Q: The target is PaaD, a phenylacetic acid degradation protein: MLSGDKASAALGMELQNVGAGTATLSMLVRRDMVNGHNIAHGGMVFSLADTAFACACNSHNVVNVAQSCHINFTRPALLGDVLTAKAVEVTRGRRSGVYDVRVENQDGKLVALFRGQCANLNENIVET

The starting minibinder, our first parent sequence, is: SDLLKALEEKFADAPDTLKAFLFIAEQLRGQPPESKIEFTAGDKSATITFKEAVDLAKEVRAQ

Co-folded model of the target and the binder:
Amino acid sequence: MLSGDKASAALGMELQNVGAGTATLSMLVRRDMVNGHNIAHGGMVFSLADTAFACACNSHNVVNVAQSCHINFTRPALLGDVLTAKAVEVTRGRRSGVYDVRVENQDGKLVALFRGQCANLNENIVET
Amino acid sequence: SDLLKALEEKFADAPDTLKAFLFIAEQLRGQPPESKIEFTAGDKSATITFKEAVDLAKEVRAQ
Repeated sequence: MLSGDKASAALGMELQNVGAGTATLSMLVRRDMVNGHNIAHGGMVFSLADTAFACACNSHNVVNVAQSCHINFTRPALLGDVLTAKAVEVTRGRRSGVYDVRVENQDGKLVALFRGQCANLNENIVET
Repeated sequence: SDLLKALEEKFADAPDTLKAFLFIAEQLRGQPPESKIEFTAGDKSATITFKEAVDLAKEVRAQ
């Protein structure tokens, strides 16, 4: 689960939408995120995708933790880009779920594709 | 609050989902309080501010 996510706050992530098995977050690529060629470090893009994944997999009020993740970087994220990560549920079983996250820039160009598998801890996030 | 009751009525078919949405919004601190967040379940959606989501999350925990 997201746990008082100081990392997302430090990186300036903003939640735009959360639905059942879905989440959309945005992040501005700041000067402190880029290398000398004004390209964001891949870890910054990964962090955005991972946060969107965490929101989506926990959107059913059951505690889930990340089990494995894979990312492909398809385009550089540049200083000043506004990145949008959209997580969607691919499948959800009793013990695990699989989520795809697409990260796009402000021009709608694909920056990264992320797939994560979460593990269901069989606990409610908020008591029902 | 009147807002919480309206959201509970709108998402009556998915009460656990509404609670999860409010909790998730509350964890993503640093977002401007006036910024908007959309909650979606099936055909139904609602848009509230980040401040409202945080205040409602606290209200739900107090119940």

Where do they meet?

A: The binder's second helix lies against target V18, C55, S59, I125 and V126. The following loop covers target E14 and L15, and the binder's first strand pairs with the target backbone from Q16 to A20. All structures and binding outcomes here are computed predictions, not measurements.

Q: In the binder's loop, G30 grazes target A9, while Q31 rests on target E14 and L15 and hydrogen-bonds to the L15 backbone. Would I regret ordering G30E with Q31L?

A: Probably; predicted binding gets far worse, and the variant has no reliable placement. Leucine cannot make a side-chain hydrogen bond, and replacing glycine may strain the loop, so either mutation could be responsible.

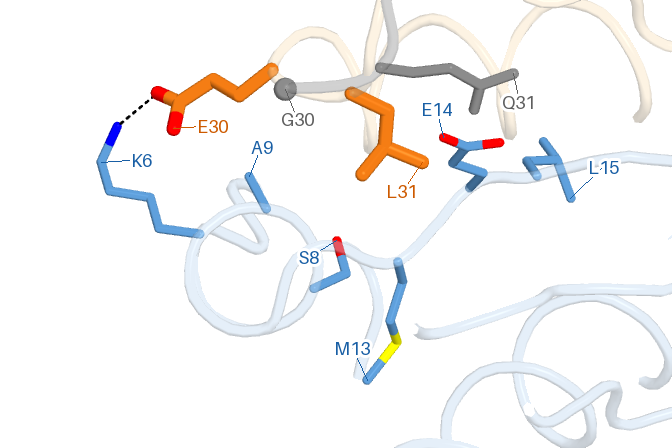
Binder G30E and Q31L near target A9, E14 and L15, with old side chains gray, new ones orange and target residues blue. Each close-up shows one of several predicted models, with close polar atoms joined by dashes; the text follows the consensus of the predictions, so the two can differ.

Q: On the binder's helix, D16 touches target T128, while Q27 touches target L2 and hydrogen-bonds to the G4 and D5 backbone. How would binding shift with D16W and Q27L?

A: It would likely weaken greatly. W16 adds contact with target N61, but L27 loses both hydrogen bonds and only skims the surface. That loss or tryptophan's bulk may be the cost.

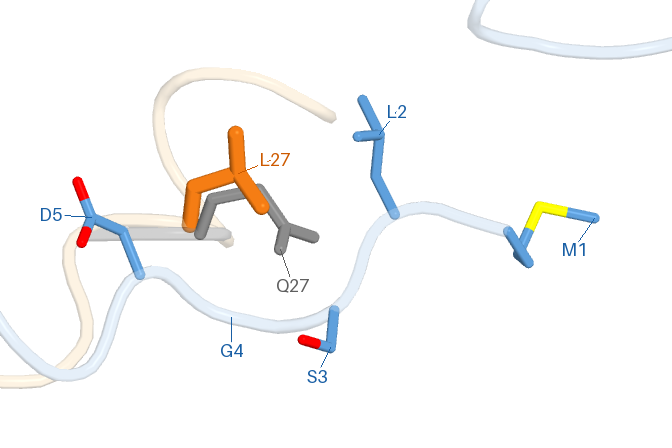
Binder Q27L beside target L2, G4 and D5.

Q: The binder's helical I24 sits against target C55 and S59. Does I24L improve binding?

A: No, predicted binding is worse. Leucine keeps both partners and adds target N58, so the contacts don't explain it. Isoleucine's branching may simply fit better.

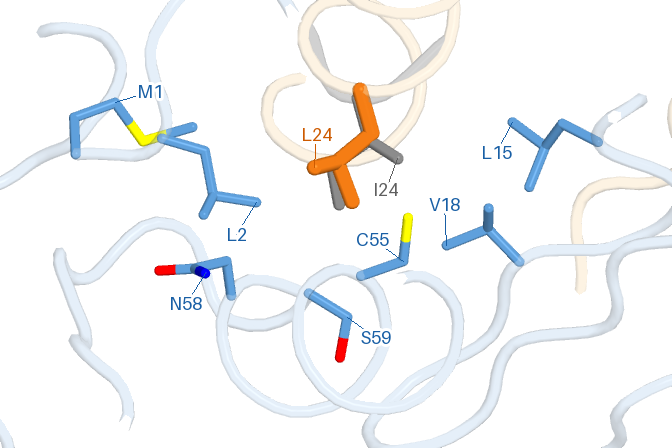
Binder I24L with target C55, N58 and S59.

Q: Binder K19, on the helix, leans on target V126 and hydrogen-bonds to the E127 backbone; Q31 holds target E14 and L15. Does K19Q with Q31E strengthen binding?

A: No, it is predicted to be much weaker, with no dependable pose. E31 would put negative charge beside target E14 and lose a hydrogen-bond donor, though shortening residue 19 may also matter.

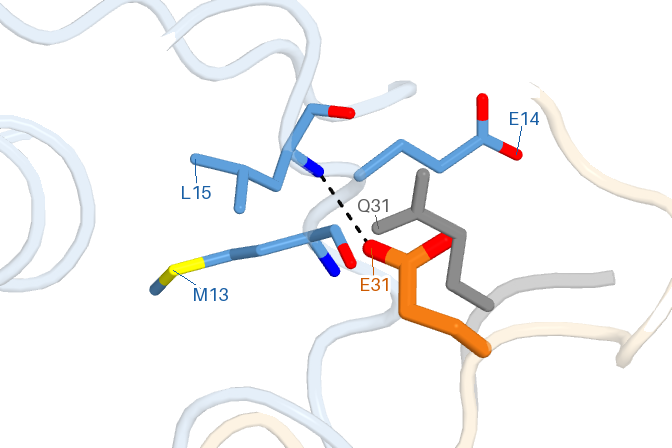
Binder Q31E near target M13, E14 and L15.

Q: The binder's helical F23 covers target I125 and V126. Is F23M predicted to improve on the parent sequence?

A: No, it is a step backward. Methionine reaches the same pair, but a flat, rigid ring probably covers these nonpolar side chains better than a flexible chain.

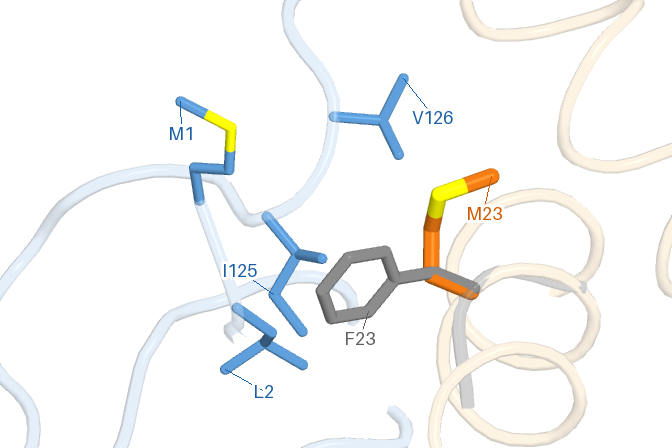
Binder F23M against target I125 and V126.

Q: Binder T17, early in the helix, only brushes target A20 and S59. Does T17E strengthen the binder's hold?

A: Yes, modelled binding strengthens, and this variant becomes the parent sequence. E17 rests on target A20 and hydrogen-bonds to H60, probably thanks to its longer reach. Binder D16 also gains a hydrogen bond to target N61, while F21 and I24 lose some packing.

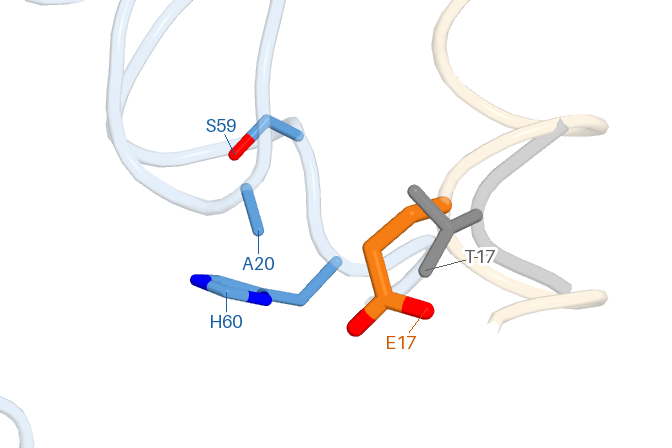
Binder T17E with target A20, S59 and H60.

Q: E17 now engages target A20 and H60, and F39, on the binder's strand, grazes target N17 and V18. Would I regret ordering E17Q with F39L?

A: No, predicted binding improves, and both mutations carry forward. Q17 keeps the H60 bond, L39 remains marginal, and binder F21 gains target G19, A20 and S59, although binder D16 and T40 each lose a hydrogen bond. Better seating of F21 may help, but neither mutation can take sole credit.

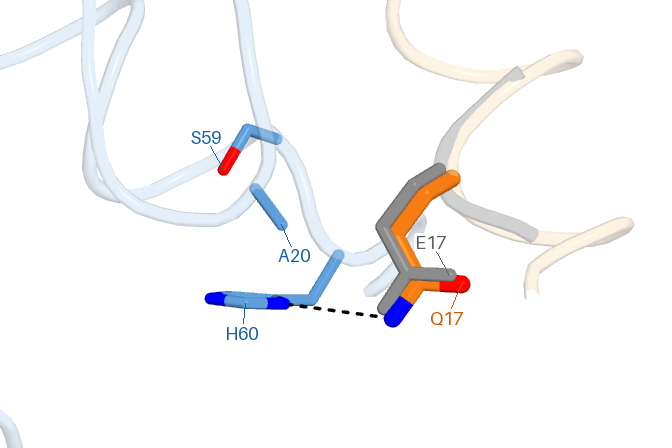
Binder E17Q beside target A20, S59 and H60.

Q: On the binder's helix, D16 now lightly touches target H60, N61 and T128, and A25 just reaches target L15. How would D16E with A25K shift binding?

A: It would likely weaken sharply, and no convincing complex emerges. A long, charged lysine may fit poorly near target L15, but D16E could contribute.

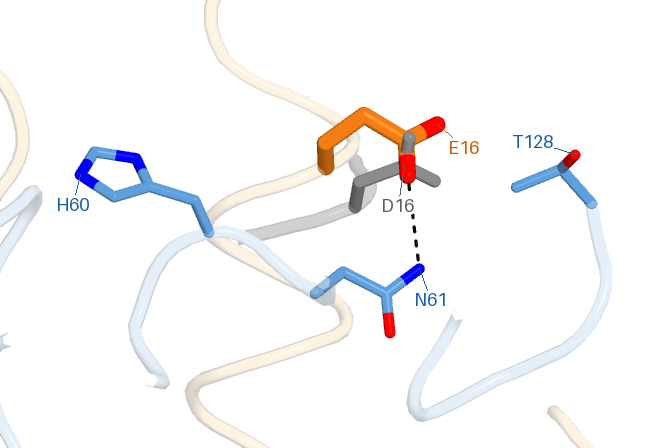
Binder D16E near target H60, N61 and T128.

Q: Binder Q27 now shares just a backbone hydrogen bond with target D5. Does Q27S improve binding?

A: No, computed binding worsens. Serine keeps that bond and touches target L2, and binder T40 regains its bond to target N17, so the contacts leave the decline unexplained.

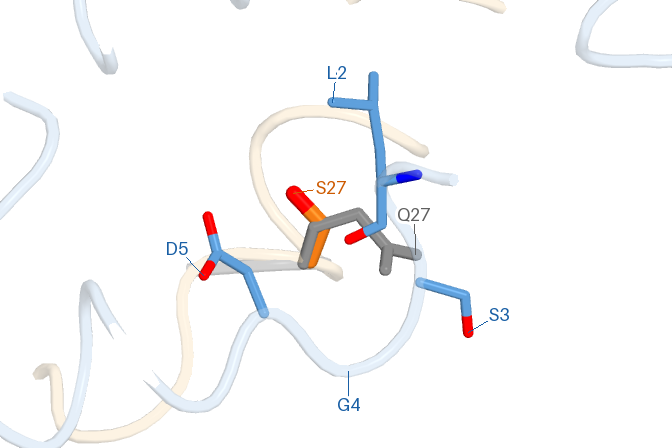
Binder Q27S with target L2, G4 and D5.

Q: Binder F21 lies over target V18, G19, A20 and S59, and loop residue L28 meets target L15 and L25. Binder E38 pairs with the target strand and hydrogen-bonds to N17. Do F21D, L28E and E38D strengthen binding?

A: No, binding is expected to be far weaker, and the pose is uncertain. Putting carboxylates at two nonpolar contacts plausibly costs much, since burial strips away their water, but the mutations aren't separated here.

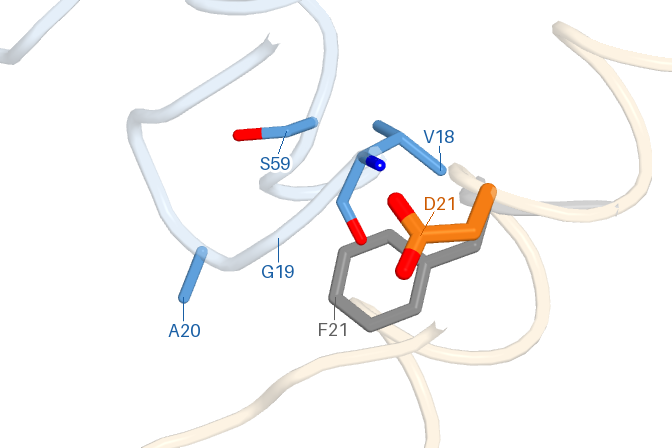
Binder F21D, laid onto the parent sequence's pose, with target V18, G19, A20 and S59.

Q: The binder's helical A20 sits against target S59 and N61, and its L28 against target L15 and L25. Is A20N with L28H predicted to be an improvement?

A: No, a large step backward. N20 hydrogen-bonds to the target S59 backbone and H28 to target S8, but binder F21 loses target S59 and F23 loses target I125. The new polar bonds apparently don't repay the disturbed packing.

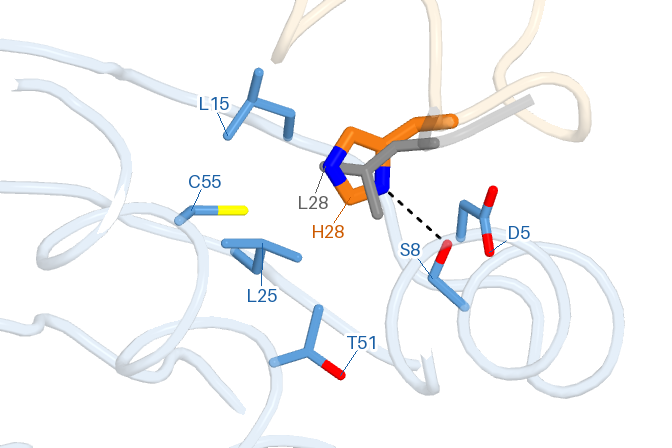
Binder L28H among target S8, L15 and L25.

Q: Binder D16 skims target H60, N61 and T128, while K19 holds target V126 and the E127 backbone. Does D16S with K19H strengthen the binder's hold?

A: No, modelled binding gets much weaker. S16 touches target N61, and H19 keeps V126 but loses the backbone bond. Histidine may lack lysine's reach, although serine's share is unknown.

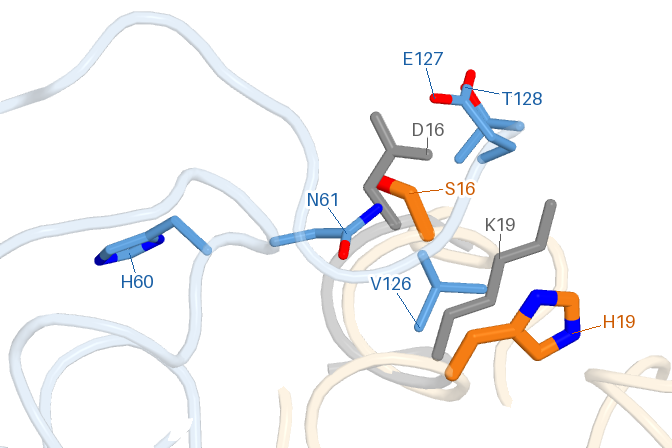
Binder D16S and K19H near target N61, V126 and E127.

Q: Binder A20 meets target S59 and N61, its helical E26 has no lasting partner, and its L39 grazes target N17 and V18. Would I regret ordering A20N, E26D and L39F?

A: Probably; predicted binding is far worse. N20 bonds to the target backbone at N58 and S59, and F39 touches target V18, but binder F21 and I24 lose contacts. Both A20N variants lose packing, hinting that a larger residue here displaces the helix.

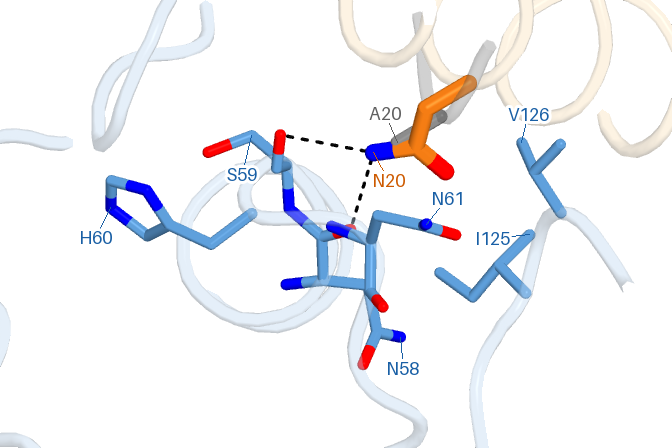
Binder A20N beside target N58, S59 and N61.

Q: With binder E26 still unpartnered and L39 marginal, loop residue R29 brushes target G4 and A9. How would E26S, R29E and L39F shift binding?

A: It would likely weaken greatly. E29 forms a salt bridge with target K6, while S26 and F39 add nothing steady, and binder F21 and I24 again lose packing. That loss may outweigh an attractive charge pair.

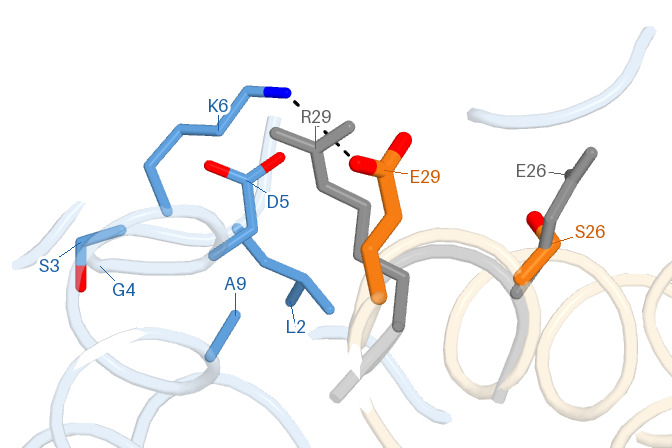
Binder R29E and E26S near target G4, K6 and A9.

Q: Binder L28 touches target L15 and L25, Q31 bonds to the target L15 backbone, and E38 to target N17. Do L28F, Q31S and E38I improve binding?

A: No, predicted binding is worse. F28 reaches further, adding target S8, M13, E14, T51 and C55. However, S31 loses the L15 bond, I38 loses the N17 bonds, and binder Q27 releases target D5. Those losses could mask a benefit from the ring.

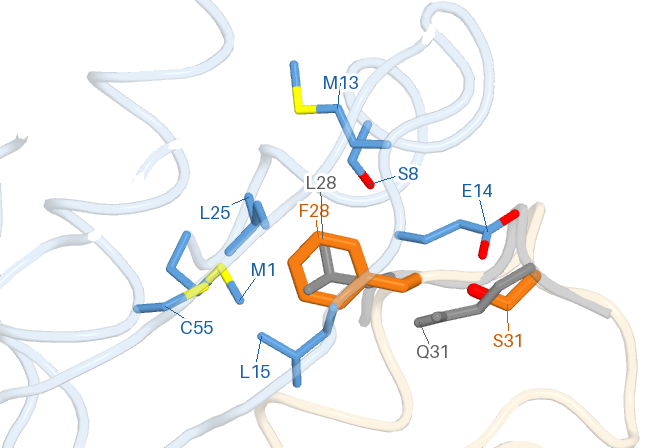
Binder L28F and Q31S with target M13, E14, L15 and L25.

Q: Binder E38 pairs with the backbone of target Q16 and V18 and also bonds to N17. Does E38D alone strengthen binding?

A: No, computed binding gets far weaker. The backbone bonds survive and binder P32 gains contact with target E14, but the side-chain bond to N17 disappears. Aspartate is probably too short for it, though that need not explain so large a drop.

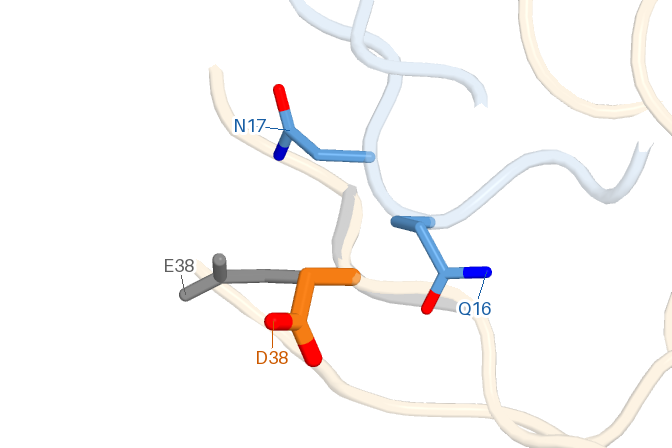
Binder E38D beside target Q16 and N17.

Q: Binder F21 spans target V18 to A20 plus S59, E38 bonds to target N17, and L39 skims that strand. Are F21M, E38L and L39I predicted to beat the parent sequence?

A: No, they are a step backward. M21 keeps only target V18 and G19, L38 retains strand pairing without the N17 bonds, and I39 hardly reaches V18. Reduced coverage and lost polar contacts may both count.

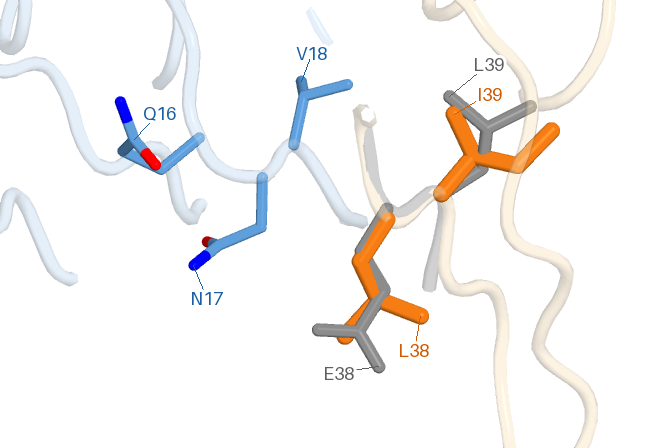
Binder E38L and L39I along target Q16, N17 and V18.

Q: Binder Q17 bonds to target H60, L28 meets target L15 and L25, and loop residue P32 grazes target E14. Do Q17E, L28F and P32I strengthen the binder's hold?

A: Yes, predicted binding strengthens, and all three enter the parent sequence. E17 keeps the H60 bond and touches target A20, while I32 has no stable partner. F28 nestles among target S8, M13, E14, L15, L25, T51 and C55, although binder F21 loses target S59 and Q27 loses target D5. Filling this largely nonpolar pocket with binder Q31 and E38 intact is a plausible reason, but L28F isn't isolated.

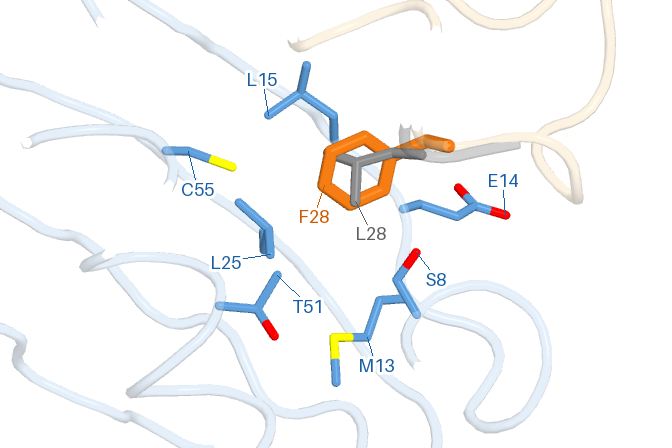
Binder L28F among target S8, M13, L15, L25, T51 and C55.

Q: In this parent sequence, binder E38 still pairs with the target strand and bonds to N17. Would I regret ordering E38D here?

A: Not really; predicted binding is about unchanged, and the parent sequence keeps E38. D38 loses the same side-chain bond as before, so that bond isn't always essential. Perhaps better packing elsewhere now compensates.

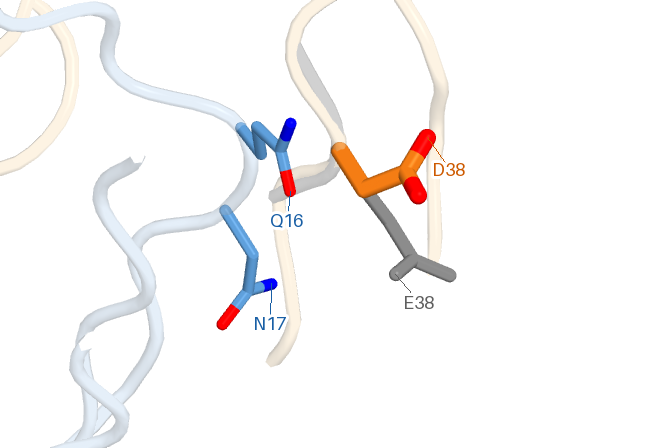
Binder E38D with target Q16 and N17.

Q: Which design comes out best?

A: The one carrying T17E, L28F, P32I and F39L, predicted to bind far better than the start, with a confidently modelled interface: SDLLKALEEKFADAPDELKAFLFIAEQFRGQIPESKIELTAGDKSATITFKEAVDLAKEVRAQ

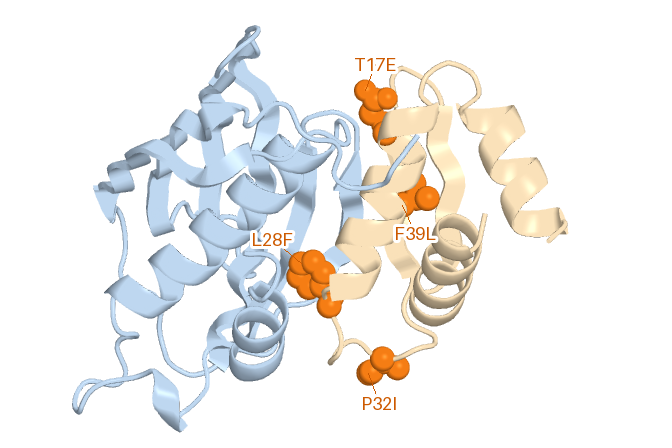
The final complex, with the target pale blue, the binder pale orange and side chains that differ from the start as orange spheres.

Q: What does this target want from a binder?

A: The predictions favor close nonpolar packing: binder F21 over target V18 to A20, F23 on target I125 and V126, I24 beside target C55, and F28 in the pocket around target L15 and L25. A small alanine seems to suit binder position 20.

Around that core, they favor long polar side chains: glutamate or glutamine at binder position 17 for target H60, K19 by target V126, Q31 for the target L15 backbone, and glutamine over serine at 27. Binder E38 and T40 supply backbone pairing with target Q16 to A20, and glutamate is the safer choice at 38, though its advantage depends on the rest of the sequence.

They disfavor charged or polar replacements in the core, and even the mild swaps I24L and F23M. Many of these preferences rest on combined mutations, but a recurring warning is to avoid gaining a hydrogen bond or salt bridge at the expense of the helix's packing.